The target is a bacterial Hsp20/alpha crystallin family protein.

Target sequence: MATRIIAKEDWQHYFDHLSSIMPTFLAEIEVAGLDIGDQVEGEWVPMTGMSYDPKDDVLTVEIDNGKVMHNVRNPQQVVVDEDDAGLHSIEVKCGHGHLHIIKLREPLGLPSE

Starting binder sequence: SEQAARDFYQISRDPELFRIFRILFAAQVEIELAAGKLRSFEDLMDIFRRVLRVVKQVRERRLRRNQ

Predicted complex (target, then binder):
């Protein structure tokens, strides 16, 4: 498994592409920070998409069929963990000292083309 | 302390947990430095121990999940 930093200028396109090819996947969303400890917003919940809005500087994860929007305001770094089986996790560092970790229960296979 | 050293050793052997540790530690150092709260080695060690506690919680929860 290999981690890769996604450059900020690529975030909107990366997440738009991910959302366009992504079926509903089971995901776990964990937020870690010194002020909040280890928090789990969802454990293997349906995830339907992710997006980055450069105007508002907010990364959004849509879960539970749109009932919950997990927002990461002022994301500072996006790191993905990928291998031959696909995407396993996405980590987002925010500007408030929190690390948001989105793990997929099964790897999301991206077409080789 | 001995417990902190053991906890850090366990975390350092897991590349994902160690990356989480490094990110949280660096972020908190930046926050406290900007706030003028990082003035001694003991302040730095307090940050280290607090980050270690959070990452230990992550590790323990993940171990329970793998049951």
């Amino acid at each position: 498994m290999a981690t890769r930093i996604i450059a900020k200028e690529d975030w909107q396109h990366y997440f738009d592409h991910l959302s366009s090819i992504m079926p509903t996947f089971l995901a776990e969303i964990e937020v870690a920070g010194l002020d909040i400890g280890d928090q789990v917003e969802g454990e293997w919940v349906p995830m339907t998409g992710m997006s980055y809005d450069p105007k508002d500087d907010v990364l959004t994860v849509e879960i539970d069929n749109g009932k919950v929007m997990h927002n990461v305001r002022n994301p500072q770094q996006v790191v993905v963990d990928e291998d031959d089986a696909g995407l396993h996790s996405i980590e987002v560092k925010c500007g408030h000292g929190h690390l948001h970790i989105i793990k997929l229960r099964e790897p999301l296979g991206l077409p080789s083309e | 302390s001995e417990q902190a050293a053991r906890d850090f050793y366990q975390i350092s052997r897991d590349p994902e947990l160690f990356r989480i540790f490094r990110i949280l530690f660096a972020a908190q150092v930046e926050i406290e430095l900007a706030a003028g709260k990082l003035r001694s080695f003991e302040d730095l060690m307090d940050i280290f121990r607090r980050v270690l506690r959070v990452v230990k919680q992550v590790r323990e929860r993940r171990l329970r999940r793998n049951q």

All structures and binding effects described here are computed predictions, not measurements.

## Candidate 1: R50K

The helix 3 swap R50K is expected to make little difference, so the starting design remains the current lead. Arginine and lysine both rest against target Leu34, suggesting that either long side chain can supply this contact.

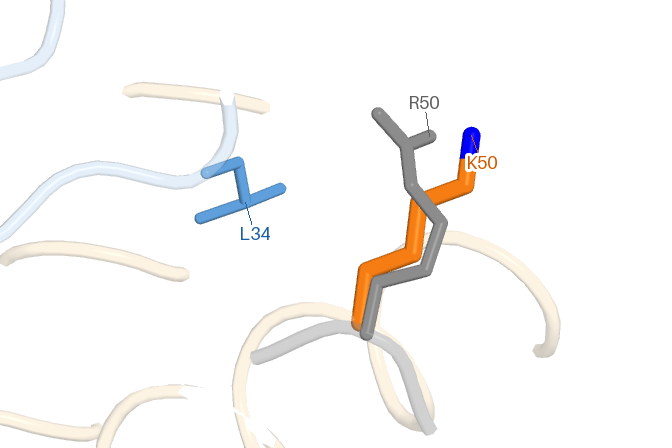
R50K beside target Leu34, with the old side chain in gray, the new one in orange and the target in blue. Only one of the repeated predictions is pictured each time, with dashes for its possible hydrogen bonds; a bond that most other predictions lack is treated as absent in the text.

## Candidate 2: A27M and I31R

Together, A27M and I31R in helix 2 are expected to help greatly, and both are carried forward. Binder Ala27 only grazes target Lys93 and Gly97, whereas methionine packs against both and reaches His98. Binder Arg31 makes fuller contact with target Gly97 than isoleucine does. The longer side chains probably close gaps at the interface, although their contributions cannot be separated here.

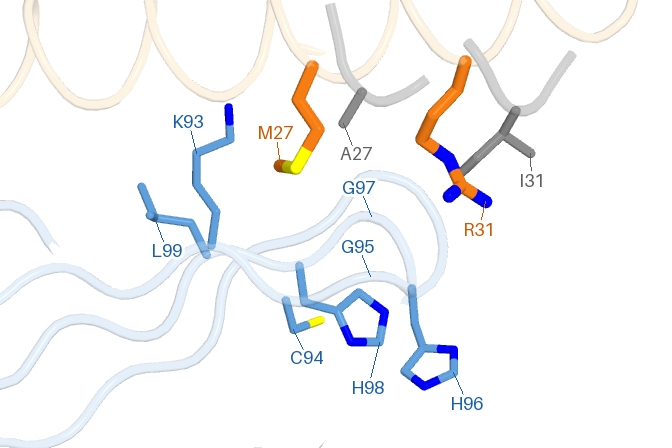
A27M and I31R with the target segment from Lys93 to Leu99.

## Candidate 3: I23M

I23M, also in helix 2, is expected to help substantially and joins the current lead. Methionine keeps isoleucine's contacts with target Lys93 and Leu99 and adds Val79 and Glu91. Its flexible, unbranched chain appears to reach further across the target's strands, where even charged residues offer nonpolar stems for packing.

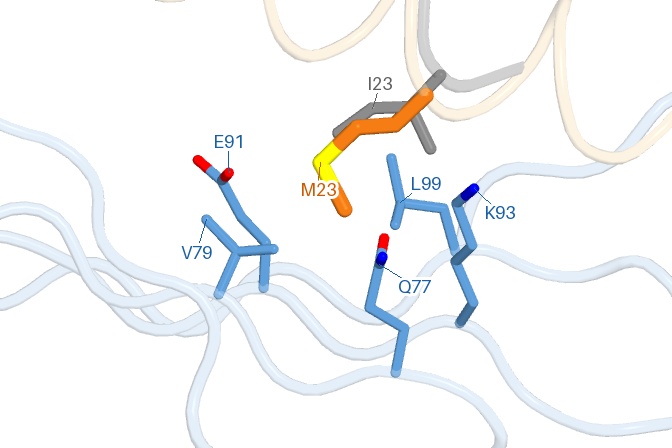
I23M among target Val79, Glu91, Lys93 and Leu99.

## Candidate 4: M27F and R65I

Pairing M27F with the helix 3 swap R65I is expected to hurt. Phenylalanine gains target Gln76 but gives up His98 and Leu99. Binder Ile65 only brushes target Glu43, losing arginine's salt bridge to Glu28 and its packing against Trp44. Either loss could account for the result, and neither swap is kept.

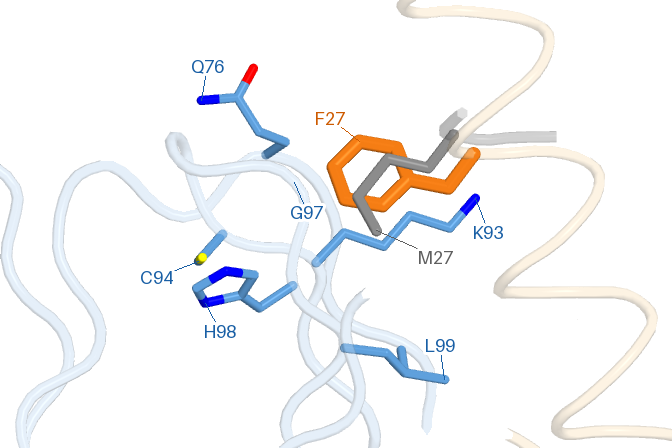
M27F with target Gln76, Lys93, Gly97, His98 and Leu99.

## Candidate 5: P15R and V58I

The combination of P15R in helix 2 and V58I in helix 3 is expected to help, and it becomes the current lead. Binder Pro15 has no lasting contact, while arginine lies against target Met1 and forms a salt bridge with Asp81. Binder position 58 meets target Asp38 with either side chain. The new charge pair is the more visible explanation, but neither swap is tested alone.

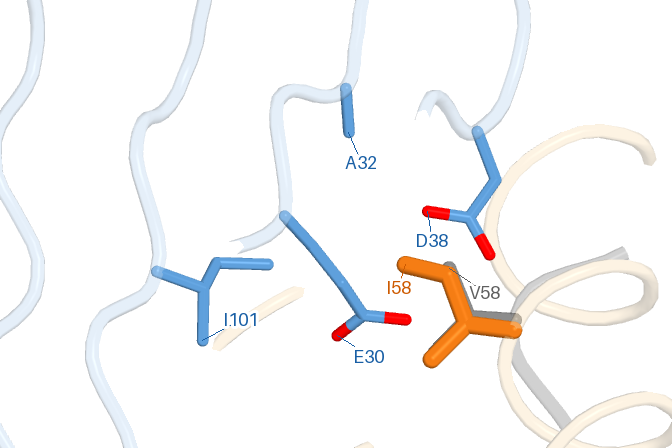
V58I near target Glu30, Ala32, Asp38 and Ile101.

## Candidate 6: M27D

On its own, M27D is expected to hurt. Aspartate forms a salt bridge with target Lys93 but loses methionine's contacts with Gly97, His98 and Leu99. Binder Met23 also comes away from target Glu91 and Lys93. The added charge pair apparently cannot repay the lost packing, and methionine stays.

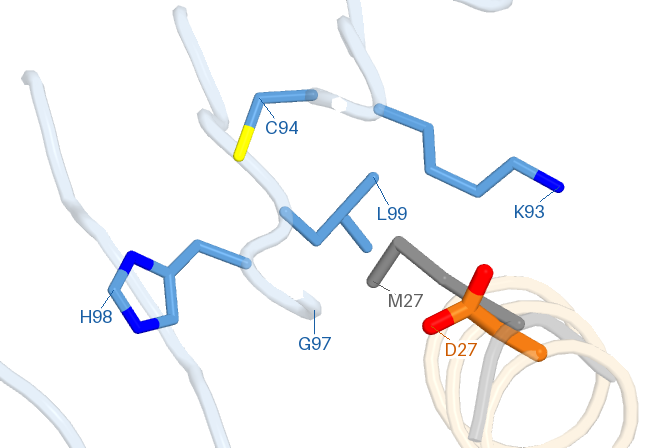
M27D with target Lys93, Gly97, His98 and Leu99.

## Candidate 7: M27N

The swap M27N is expected to hurt and is dropped. Of methionine's target partners, asparagine retains only Lys93, and binder Arg31 loses its hold on target Gly95 and His96. Since a neutral residue of aspartate's size also falls short, reach and nonpolar surface probably matter more here than charge.

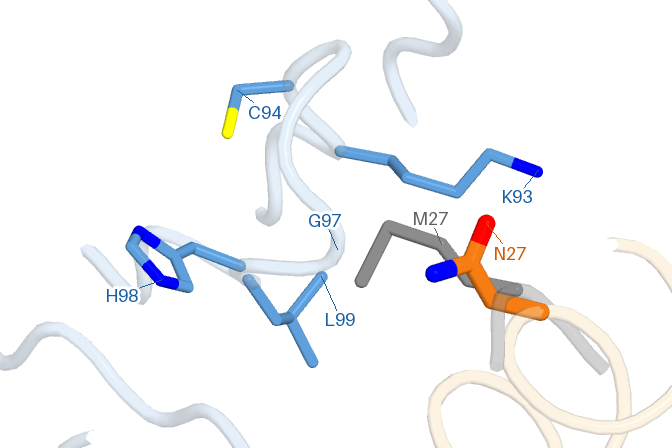
M27N beside target Lys93, Gly97, His98 and Leu99.

## Candidate 8: R15L and R65L

R15L with R65L is expected to hurt severely, so both arginines remain. Binder Leu15 loses target Met1 and the salt bridge to Asp81. Binder Leu65 still touches target Glu43, but the salt bridges to Glu28 and Glu43 and the Trp44 contact disappear. Leucine cannot complement these acidic sites, which plausibly explains the combined cost.

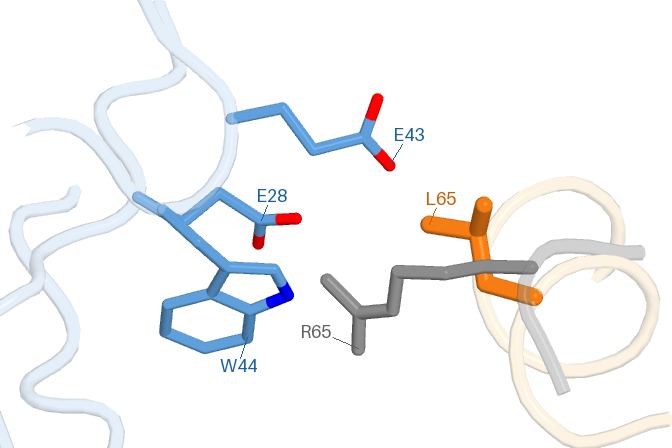
R65L with target Glu28, Glu43 and Trp44.

## Candidate 9: L24Y

In helix 2, L24Y is expected to hurt greatly and is not kept. Leucine sits against target Ala32 and Leu99. Tyrosine makes broader contact, including hydrogen bonds to the target backbone at Ala32, Leu34 and Gly97. However, binder Ile20 loses target Leu99, and binder Arg31 loses target Gly95 and His96. The bulky ring may gain its contacts by displacing its neighbors.

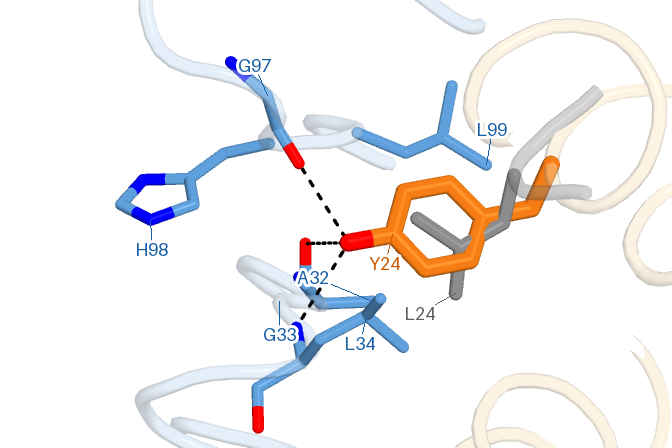
L24Y among target Ala32, Leu34, Gly97 and Leu99.

## Candidate 10: E16K and L24Y

Combining E16K and L24Y in helix 2 is expected to hurt severely. In the current lead, Glu16 forms a salt bridge with target Lys103 while lying near the like-charged Glu91, and lysine would reverse both relationships. The candidate cannot be placed reliably on the target, so its contacts are unknown. L24Y is already very costly alone, leaving the effect of E16K unresolved.

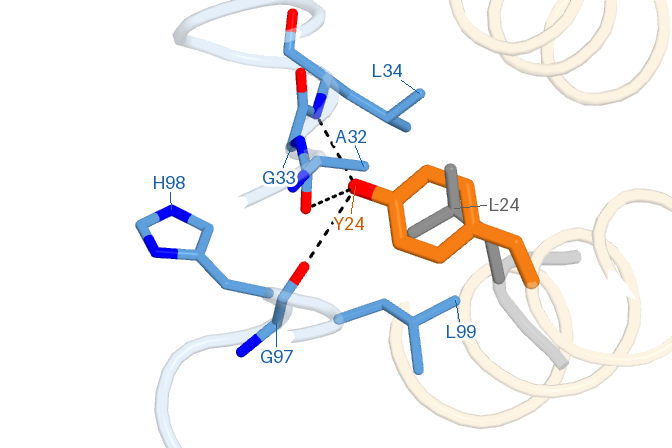
L24Y with target Ala32 to Leu34 and Gly97 to Leu99.

## Candidate 11: M27D and Q28E

The adjacent swaps M27D and Q28E are expected to hurt. Binder Asp27 again trades broad packing for a salt bridge with target Lys93. Binder Glu28 stays against target Leu34 but lacks the amide with which glutamine donates a hydrogen bond to the Gly97 backbone. The outcome resembles that of M27D alone, so no separate cost can be assigned to Q28E.

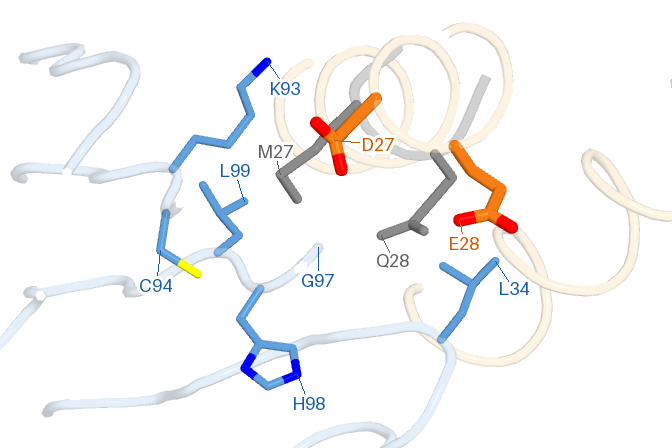
M27D and Q28E near target Leu34, Lys93 and Gly97.

## Candidate 12: R31H and R50W

Made together, R31H and R50W are expected to hurt greatly. Binder Arg31 hydrogen bonds to the backbone of target Gly95 and lies along His96 and Gly97, whereas histidine makes no persistent contact. Binder Trp50 preserves the contact with target Leu34. Lost reach toward the loop is a plausible cause, though the tryptophan may also contribute.

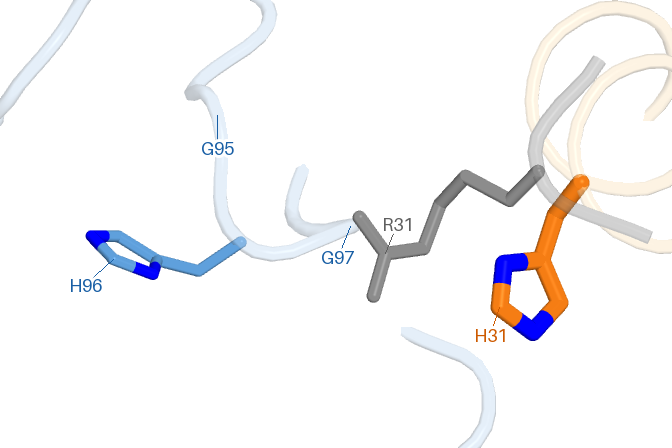
R31H beside target Gly95, His96 and Gly97.

## Candidate 13: I20M and M27V

The helix 2 pair I20M and M27V is expected to hurt. Binder position 20 contacts target Leu99 and Ile101 with either residue. Binder Val27 keeps target Lys93 and Gly97 but misses His98 and Leu99. This fits a need for length as well as nonpolar character, although M27V is not isolated.

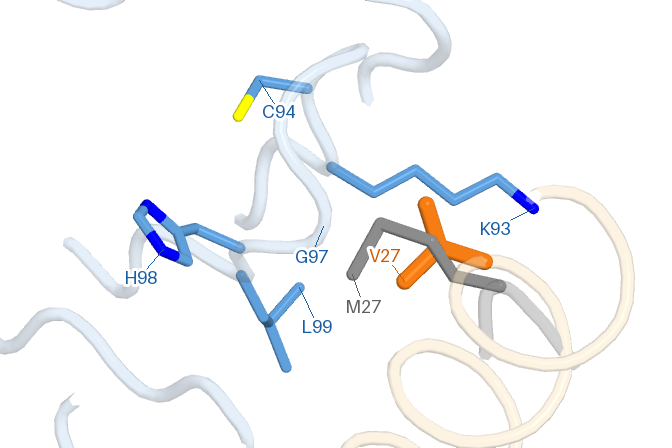
M27V with target Lys93, Gly97, His98 and Leu99.

## Candidate 14: E16D and R62V

E16D, joined by R62V in helix 3, is expected to hurt. The shorter binder Asp16 loses the salt bridge to target Lys103 and sits near Asp81, which no longer pairs with binder Arg19. Binder Val62 removes a like-charge approach to target Lys103 but forfeits salt bridges to Glu28 and Glu30. The lost pairings probably outweigh that relief.

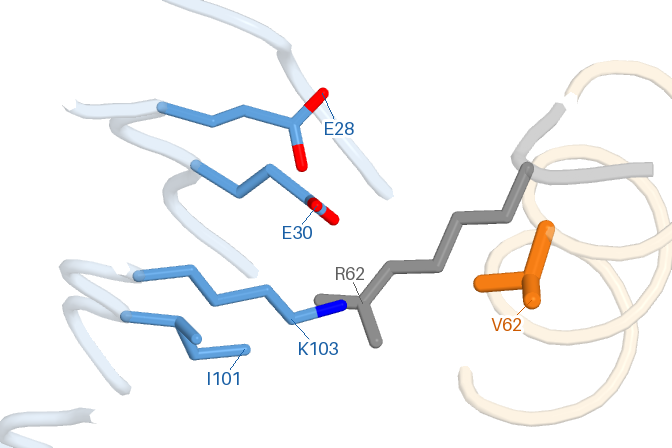
R62V near target Glu28, Glu30, Ile101 and Lys103.

## Candidate 15: V54A

The single helix 3 swap V54A is expected to hurt severely. Valine nestles against target Leu34 and Gly37, while alanine only skims Gly33. Binder Arg62 also loses its salt bridge to target Glu28. Such a large effect from so small a change suggests that valine fills space important for seating the helix.

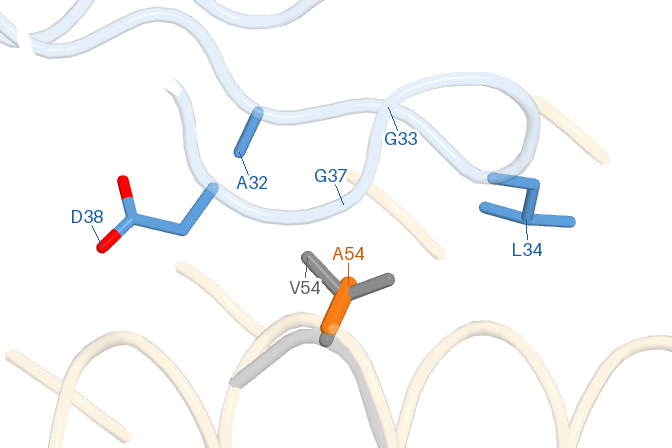
V54A among target Gly33, Leu34 and Gly37.

## Candidate 16: M27S

M27S is expected to hurt, leaving the current lead unchanged. Serine scarcely reaches target Lys93 and Gly97 and loses His98 and Leu99. Like every other replacement for binder Met27, it lacks those last two contacts, supporting the inference that methionine's long, flexible chain suits this surface.

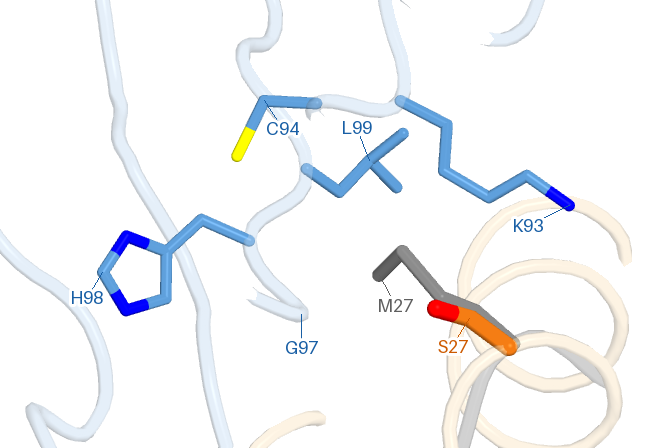
M27S beside target Lys93, Gly97, His98 and Leu99.

## What the predictions favor

The best design is candidate 5, which carries P15R, I23M, A27M, I31R and V58I and is predicted to bind far better than the start.

Final binder sequence: SEQAARDFYQISRDRELFRIFRMLFAMQVERELAAGKLRSFEDLMDIFRRVLRVVKQIRERRLRRNQ

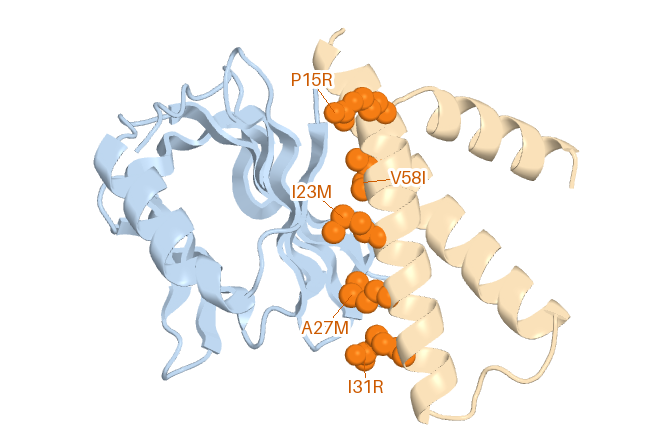
The final complex, with the target in pale blue, the binder in pale orange and side chains that differ from the start as orange spheres.

In binder helix 2, the predictions favor flexible nonpolar side chains over the target's strands, with Met23 and Met27 covering the surface around target Lys93 and Leu99. Medium-sized aliphatic residues complete the packing: binder Leu24 against target Ala32 and Leu99, and, in helix 3, binder Val54 against target Leu34 and Gly37. Single swaps support each of these choices.

Around that core, the predictions favor long charged side chains, though this evidence comes from paired swaps. Binder Arg15 meets target Asp81, binder Glu16 pairs with target Lys103, and binder Arg31 reaches the target's Gly95 loop. Binder Arg62 and Arg65, with the untested Arg61, complement the acidic patch of target Glu28, Glu30, Asp38 and Glu43. Binder position 50 accepts lysine or arginine.

In the binder, the predictions argue against short or polar residues at 27, tyrosine at 24, alanine at 54, and nonpolar replacements for the salt-bridging arginines. They also disfavor new hydrogen bonds or salt bridges that come at the expense of the surrounding packing.